# A nanobody against the DRBM domain of ribonuclease 3

The binder covers a β-strand and the neighbouring helical surface of the double-stranded RNA-binding (DRBM) domain of ribonuclease 3 from Wigglesworthia glossinidia brevipalpis. It is a nanobody of 126 residues, numbered sequentially along the chain. Every structure and every effect on binding described here is a computational prediction, not a measurement.

Target sequence: DPKTRLQEYLQGNKFSLPQYYIKNITGESHNQEFTICCFIDDLKKSVIGYGKTRRKAEQSAAKQALLLFNI

Starting design: EVQLLESGGGLVQAGDSLRLSCAASGRTNIINIMGWFRQAPGKEREFVAAIDIEDGSTYYADSVKGRFTISRDNAKNTVYLQMNSLKPEDTAIYYCAATNRIIRGGRFRPSDFAYWGQGTQVTVSS

Folding the sequences together gives this model.
Amino acid sequence: DPKTRLQEYLQGNKFSLPQYYIKNITGESHNQEFTICCFIDDLKKSVIGYGKTRRKAEQSAAKQALLLFNI
Amino acid sequence: EVQLLESGGGLVQAGDSLRLSCAASGRTNIINIMGWFRQAPGKEREFVAAIDIEDGSTYYADSVKGRFTISRDNAKNTVYLQMNSLKPEDTAIYYCAATNRIIRGGRFRPSDFAYWGQGTQVTVSS
């Protein structure tokens, strides 16, 4: 799970935990698109993920954050 | 932007019940968590209760568990705080708060919330 991997990596490097925010939700209640920001406070950097559910968009954002660290 | 409007505060006797309401308007689709904080005179604003709008999970401060219930209506823009068995120490200004931050684990601080109401006074006399 990319969220768990990101959390473990940041904690292992003594960074703050990642912060996730809903940036936008579009579509009908049965067909929504979530845009989620993952903010890495220690780097002052944000990445964006997308998904059909809140959880999938969080996972997408976490994958993007992992790419910042080449993991 | 998001605006929050509380209602339902007042003066009651110990042991009574009150129901607070908070209506959200504006850009409400990004709200992930709504909840209540309170501030008694001379004290810091403290967490009372919260509800995750997506999955319906509820969270309560230990001091109110079993007495207060947070819920929301089908329209998803209004939350309620049912306060039963009120005590004088529940006297405070109650603030509705909302955030687009995704928070899990039940630890809610004022700094986690981006949007706040003006507050509604609840006074519980003995």

At the start, the binder's CDR1 and CDR3 loops lie along the target strand between Q19 and I25, while CDR2 faces the target's helical R54. Each variant is made from the running best and compared with it. Changes always refer to binder residues.

## R104->Y

Changing R104->Y in CDR3 is predicted to strengthen binding. The arginine forms a salt bridge with the target's E58, but also sits close to the positive target residues K3 and R54. Tyrosine hydrogen-bonds to E58 and packs against it, probably keeping a useful contact while removing the repulsion. This variant becomes the running best.

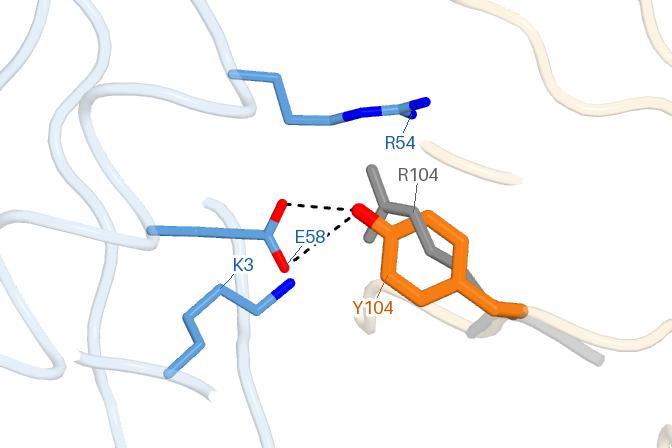
R104->Y near target residues K3, R54 and E58, with the old side chain in gray, the new one in orange and the target's residues in blue. Dashes in these pictures mark polar contacts in a single prediction; a bond that most other predictions lack is treated as absent in the text.

## N100->Y

With N100->Y in CDR3, computed binding goes down sharply. The asparagine packs on the target's Y21 and hydrogen-bonds to the backbone of I22 through both its main chain and its side chain. With tyrosine, the binder has no reliable modelled placement. A large ring probably cannot reproduce this close fit against the strand.

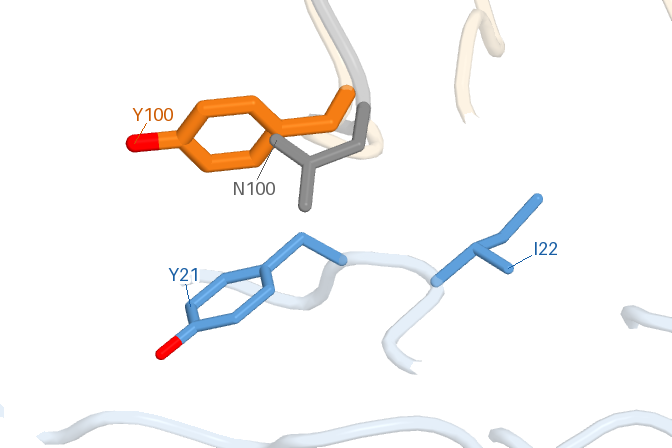
N100->Y beside target residues Y21 and I22.

## D55->W

The predicted effect of D55->W in CDR2 is negative. The aspartate forms a salt bridge with the target's R54, whereas tryptophan finds no lasting contact. The binder's E54 picks up a salt bridge to that arginine but loses its packing on the target's F34, and the exchange apparently does not compensate.

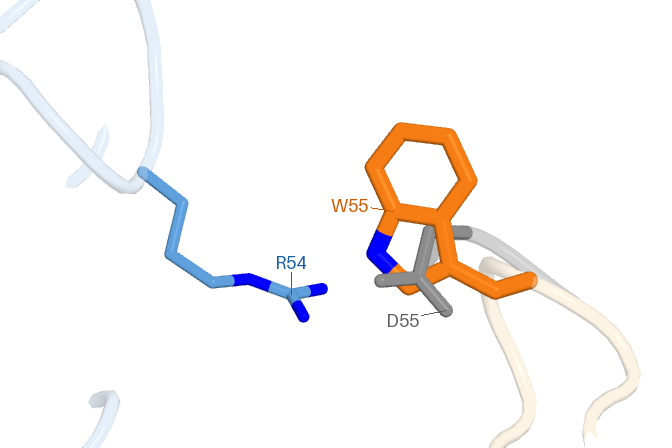
D55->W with the target's R54.

## D52->T

Predicted affinity is essentially unchanged by D52->T, also in CDR2. Threonine gives up the aspartate's salt bridge to the target's R54, and the bridge from the binder's D55 goes too. The binder's E54 stops packing on target residues F34 and R54 and forms a salt bridge with the arginine instead. The acids of this loop may partly stand in for one another. The running best keeps D52.

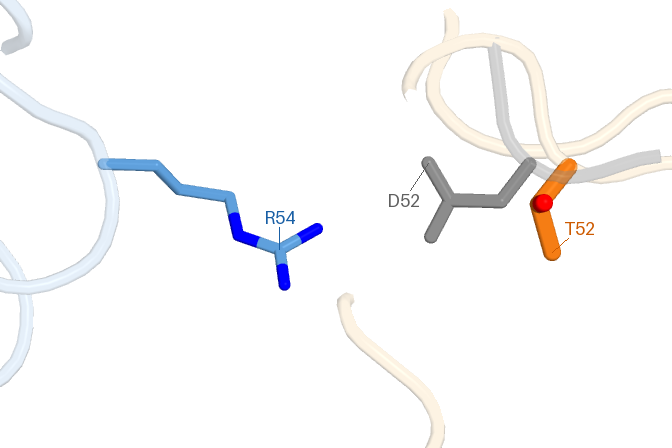
D52->T with the target's R54.

## Y104->K

Y104->K is predicted to diminish binding. Lysine loses the tyrosine's hydrogen bond and packing with the target's E58 and puts a positive charge back near the target's R54. The binder's E54 also comes off the target's F34. As with the original arginine, a cation seems poorly suited to this spot.

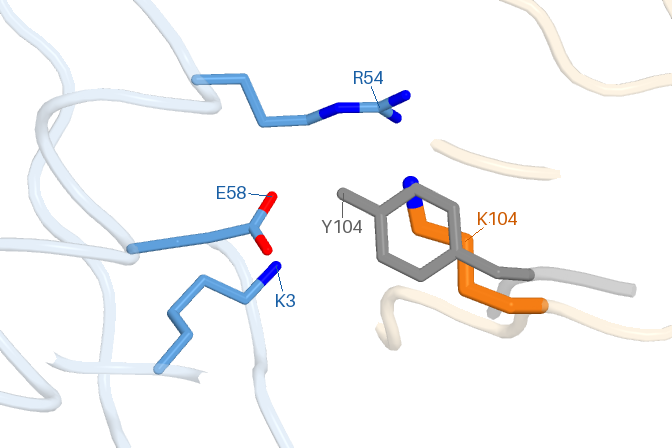
Y104->K among target residues K3, R54 and E58.

## N100->I

Predicted affinity decreases greatly with N100->I. No dependable pose emerges to replace the one in which asparagine lies against the target's Y21 and I22. Isoleucine is near asparagine in size, but it is branched and its side chain cannot hydrogen-bond, which suggests that polarity and shape matter here as well as bulk.

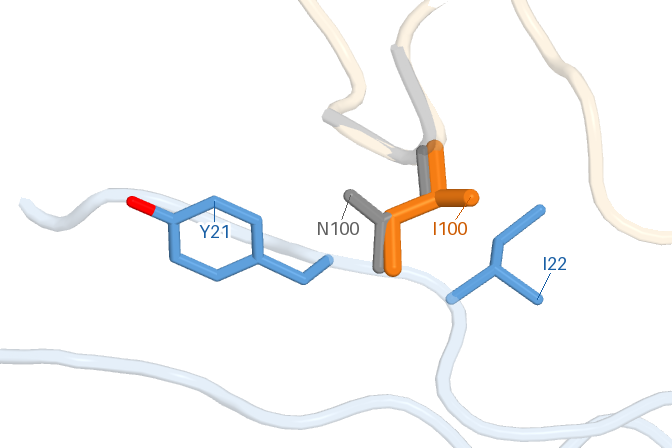
N100->I beside target residues Y21 and I22.

## N100->M and I102->L

Together, N100->M and I102->L have a strongly negative predicted effect. In the running best, I102 in CDR3 pairs its backbone with the target's Y20 and packs among Y20, I22, I36, R54 and E58, linking strand and helix. Methionine removes the amide at position 100, while leucine moves the branch point at 102. The binder's placement becomes uncertain, and the two effects cannot be separated in this variant.

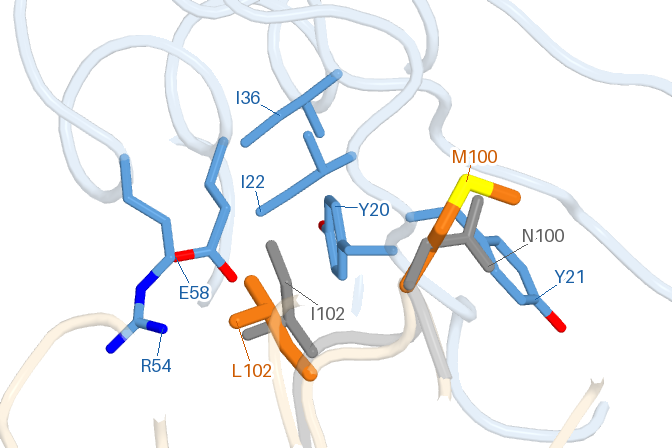
N100->M and I102->L, laid onto the earlier design's pose, with target residues Y20, Y21, I22, I36, R54 and E58.

## N29->R

Computed binding goes up with N29->R in CDR1. The asparagine hydrogen-bonds to the backbone of the target's I25. Arginine instead packs on I25 and reaches into the target's loops, hydrogen-bonding to the G27 backbone and to Q32. A long side chain with a hydrogen-bonding tip seems to suit this end of the site, and the change is carried forward.

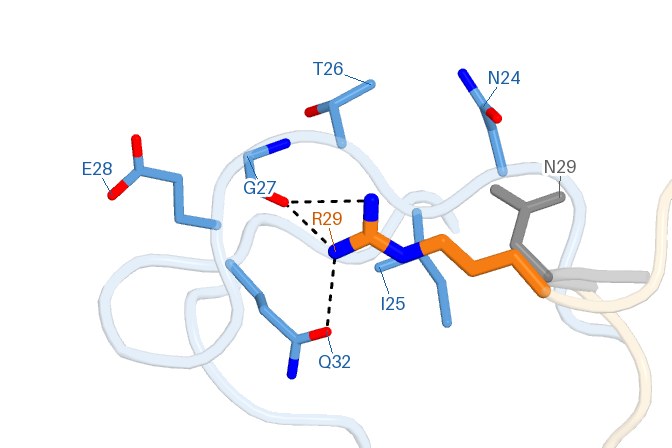
N29->R along target residues N24 to E28 and Q32.

## N32->K

The predicted effect of N32->K in CDR1 is about neutral. Both residues pack on the target's I22 and R54, but lysine replaces a hydrogen bond to R54 with a nearby like charge. The binder's D52 and D55 lose their salt bridges to that arginine, its E54 gains one, and its Y104 stops packing on the target's E58. The contacts do not explain why this costs so little. N32 stays.

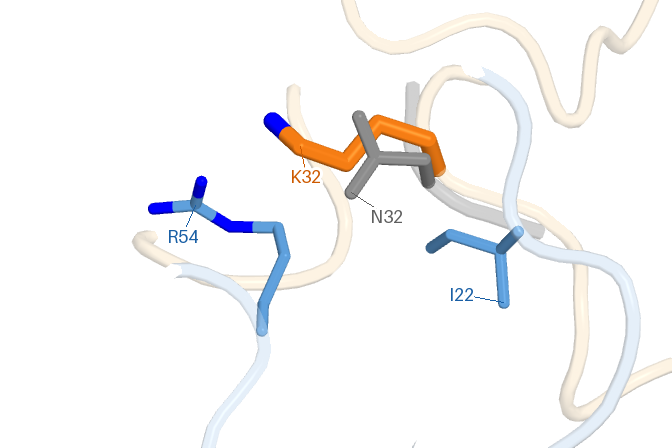
N32->K with target residues I22 and R54.

## I102->F and Y104->N

Combining I102->F and Y104->N is predicted to weaken binding severely. Phenylalanine brings a large ring to the spot that isoleucine fills between the target's strand and helix, and asparagine removes the ring that rests on the target's E58. The complex can no longer be modelled with confidence. Either change, or both, could be responsible.

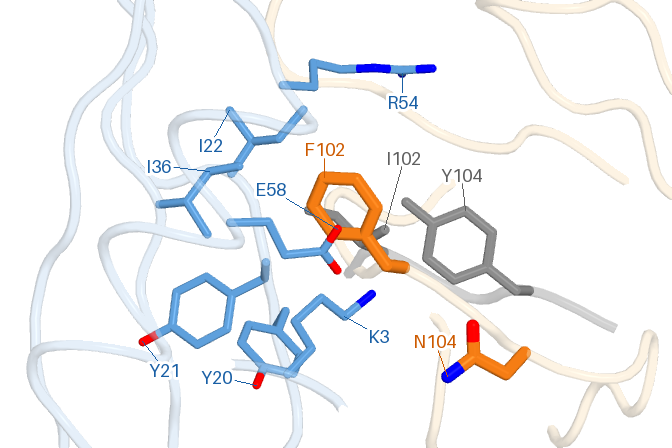
I102->F and Y104->N with target residues K3, Y20, I22, I36, R54 and E58.

## I33->T and R107->N

Predicted affinity increases with I33->T in CDR1 and R107->N in CDR3. Neither position holds a steady contact with the target before or after, and the only difference at the interface is that the binder's N32 stops packing on the target's R54. The contacts therefore do not account for the gain. An effect on loop shape or overall charge is possible, but neither change can be credited alone. Both enter the running best.

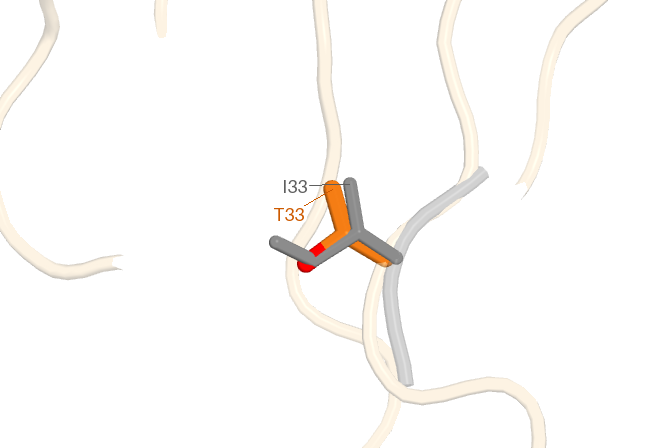
I33->T, with no target residue close enough to be drawn.

## R101->M

With R101->M in CDR3, computed binding goes down steeply. The arginine packs on the target's Q19 and Y21, whereas methionine keeps only Y21, and the binder shifts on the target. Although it forms no salt bridge with the target, arginine's length and flat tip may help hold CDR3 in position on the strand.

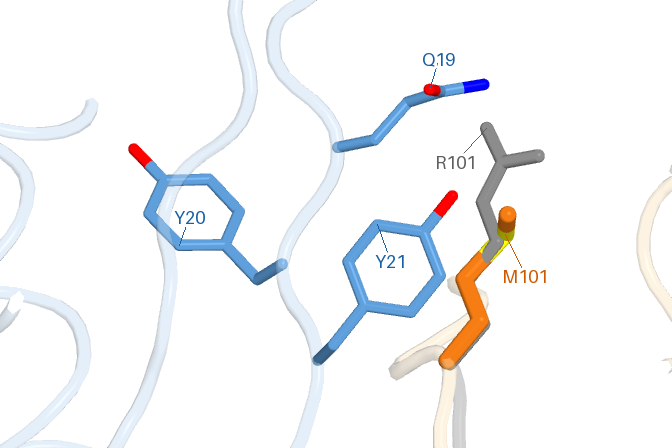
R101->M with target residues Q19, Y20 and Y21.

## N32->Y

N32->Y has a large negative predicted effect. Asparagine packs on the target's I22 and hydrogen-bonds to R54. Tyrosine touches more of the target, packing on Y21, I22, R54 and E58 and hydrogen-bonding to E58. However, the binder's N100 loses its packing on Y21, and the binder's E54 replaces D55 in a salt bridge to the target's R54. Since flexible lysine is tolerated here, the rigid ring probably crowds its neighbours.

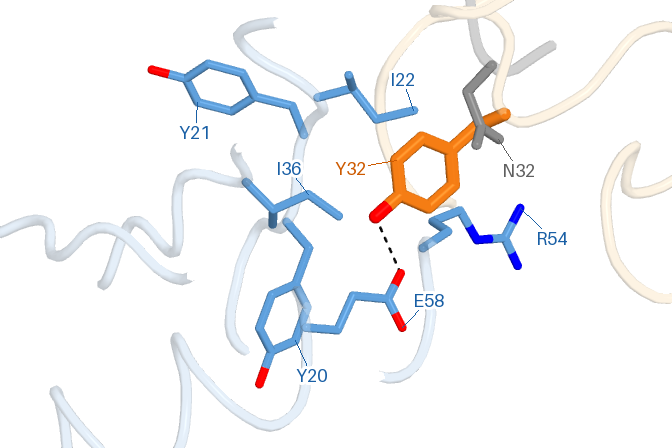
N32->Y among target residues Y20, Y21, I22, I36, R54 and E58.

## N100->M

On its own, N100->M is predicted to diminish binding greatly. Methionine keeps the main-chain hydrogen bond with the target's I22, but loses the side-chain bond to that backbone and the packing on Y21. Strand pairing alone appears insufficient. This change could also account for the earlier loss alongside I102->L, so leucine's own effect remains unknown.

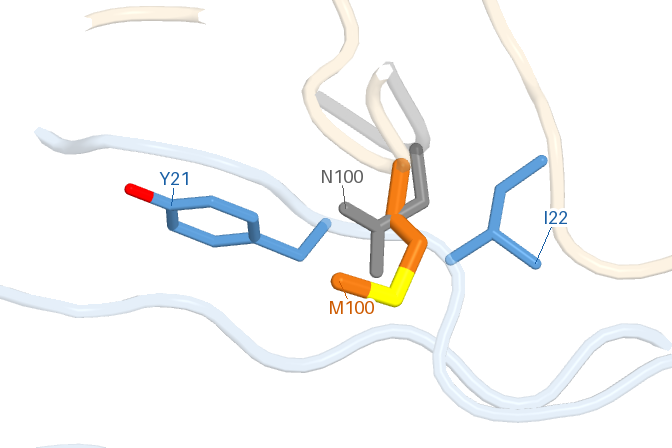
N100->M beside target residues Y21 and I22.

## Y104->W

Predicted affinity decreases with Y104->W. Tryptophan packs on the target's K3 and gives up both the hydrogen bond and the packing that tyrosine makes with E58. An uncharged aromatic ring is apparently not enough, and tyrosine's advantage probably lies in how its ring and hydroxyl meet the glutamate.

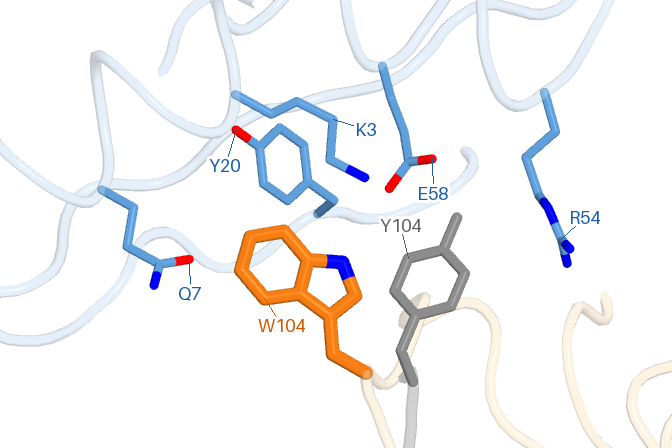
Y104->W with target residues K3, Q7, Y20, R54 and E58.

## I30->F

I30->F in CDR1 is predicted to weaken binding substantially. Isoleucine packs on the target's I22, while phenylalanine only grazes I22, K23 and I25. The binder's R27 loses its hydrogen bonds to the target's K23 backbone and N24, and the binder's R29 trades its bond to the target's Q32 for one to the I25 backbone. The ring seems to unseat CDR1 from the strand.

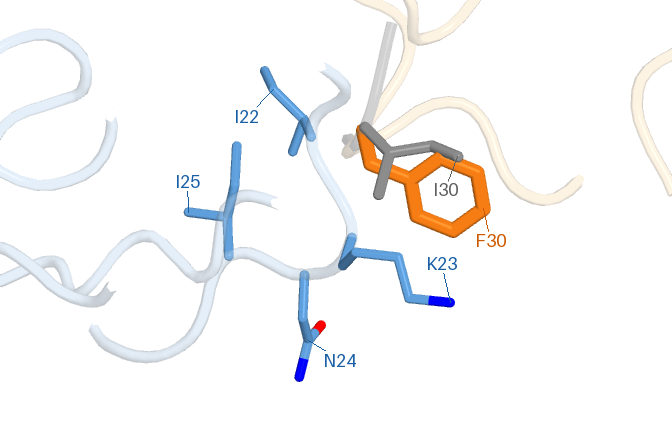
I30->F along target residues I22 to I25.

## I30->V and N100->D

Computed binding goes far down when I30->V is paired with N100->D. Valine still packs on the target's I22. Aspartate keeps the Y21 packing and the main-chain bond with I22, and gains a salt bridge to the target's K23, but it lacks asparagine's donor group and loses the side-chain bond to the I22 backbone. The binder's R27 and R29 also lose their hydrogen bonds to the target's N24 and Q32, respectively. The missing amide fits the other results at position 100, though valine may contribute.

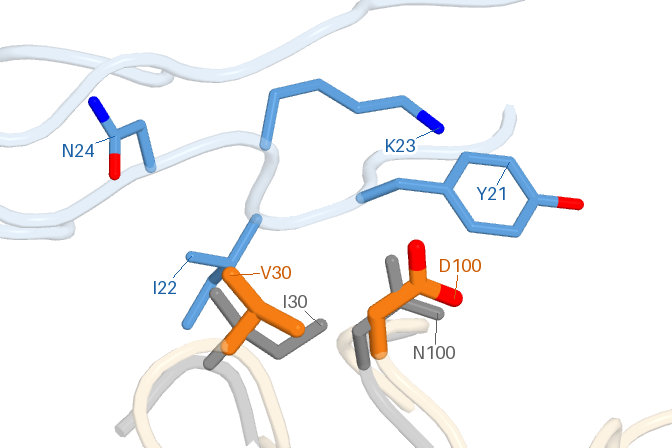
I30->V and N100->D with target residues Y21 to N24.

## R29->Y

The predicted effect of R29->Y is strongly negative. Arginine packs on the target's I25 and hydrogen-bonds to the G27 backbone and Q32, whereas tyrosine merely brushes N24 and I25. The binder's R27 also loses its bond to N24. A stiff ring probably cannot follow the surface into the loops as arginine does.

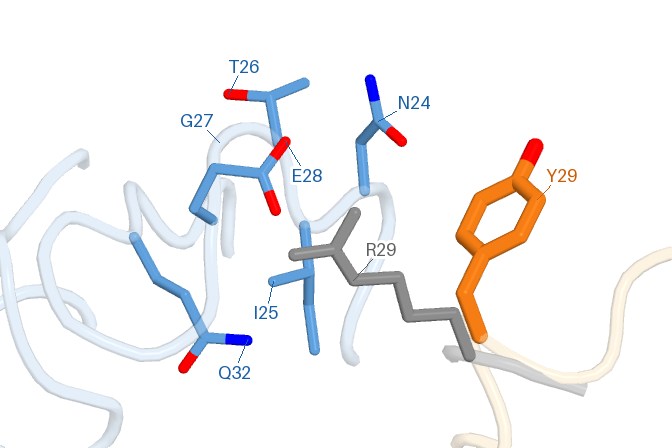
R29->Y along target residues N24 to E28 and Q32.

## The resulting design

The best design overall carries N29->R, I33->T, R104->Y and R107->N. Its predicted binding is far stronger than that of the starting design, and its interface is modelled with confidence.

Final design: EVQLLESGGGLVQAGDSLRLSCAASGRTRIINTMGWFRQAPGKEREFVAAIDIEDGSTYYADSVKGRFTISRDNAKNTVYLQMNSLKPEDTAIYYCAATNRIIYGGNFRPSDFAYWGQGTQVTVSS

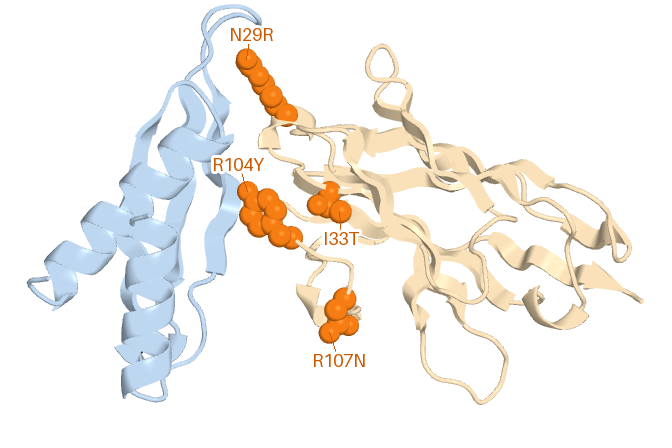
The whole final complex, with the target in pale blue, the binder in pale orange and the side chains that differ from the start as orange spheres.

## What this target wants from a binder

The predictions favor a CDR3 that pairs with the target's backbone at Y20 and I22. Binder position 100 is best as asparagine, whose small amide also bonds to that backbone, and position 101 favors arginine lying over the target's Q19 and Y21. The binder's I102 fills the space between strand and helix, although it is never changed alone. At position 104, neutral tyrosine engages the target's E58 without adding positive charge near K3 and R54.

In CDR1, the predictions favor arginine at 29 to reach the target's G27 and Q32, isoleucine at 30 against the target's I22, and asparagine or lysine at 32, with the binder's R27 bonded to the strand. In CDR2, they favor acidic side chains facing the target's R54, though the binder's D52 can give way to threonine. The binder's T33 and N107 are favored as a pair, for reasons that remain unclear.

The changes to avoid, by these predictions, are aromatic rings at binder positions 29, 30 and 32, tryptophan at 55 or 104, a positive charge at 104, methionine at 101 and loss of the amide at 100. New contacts are a poor guide when they come at the expense of those along the target strand.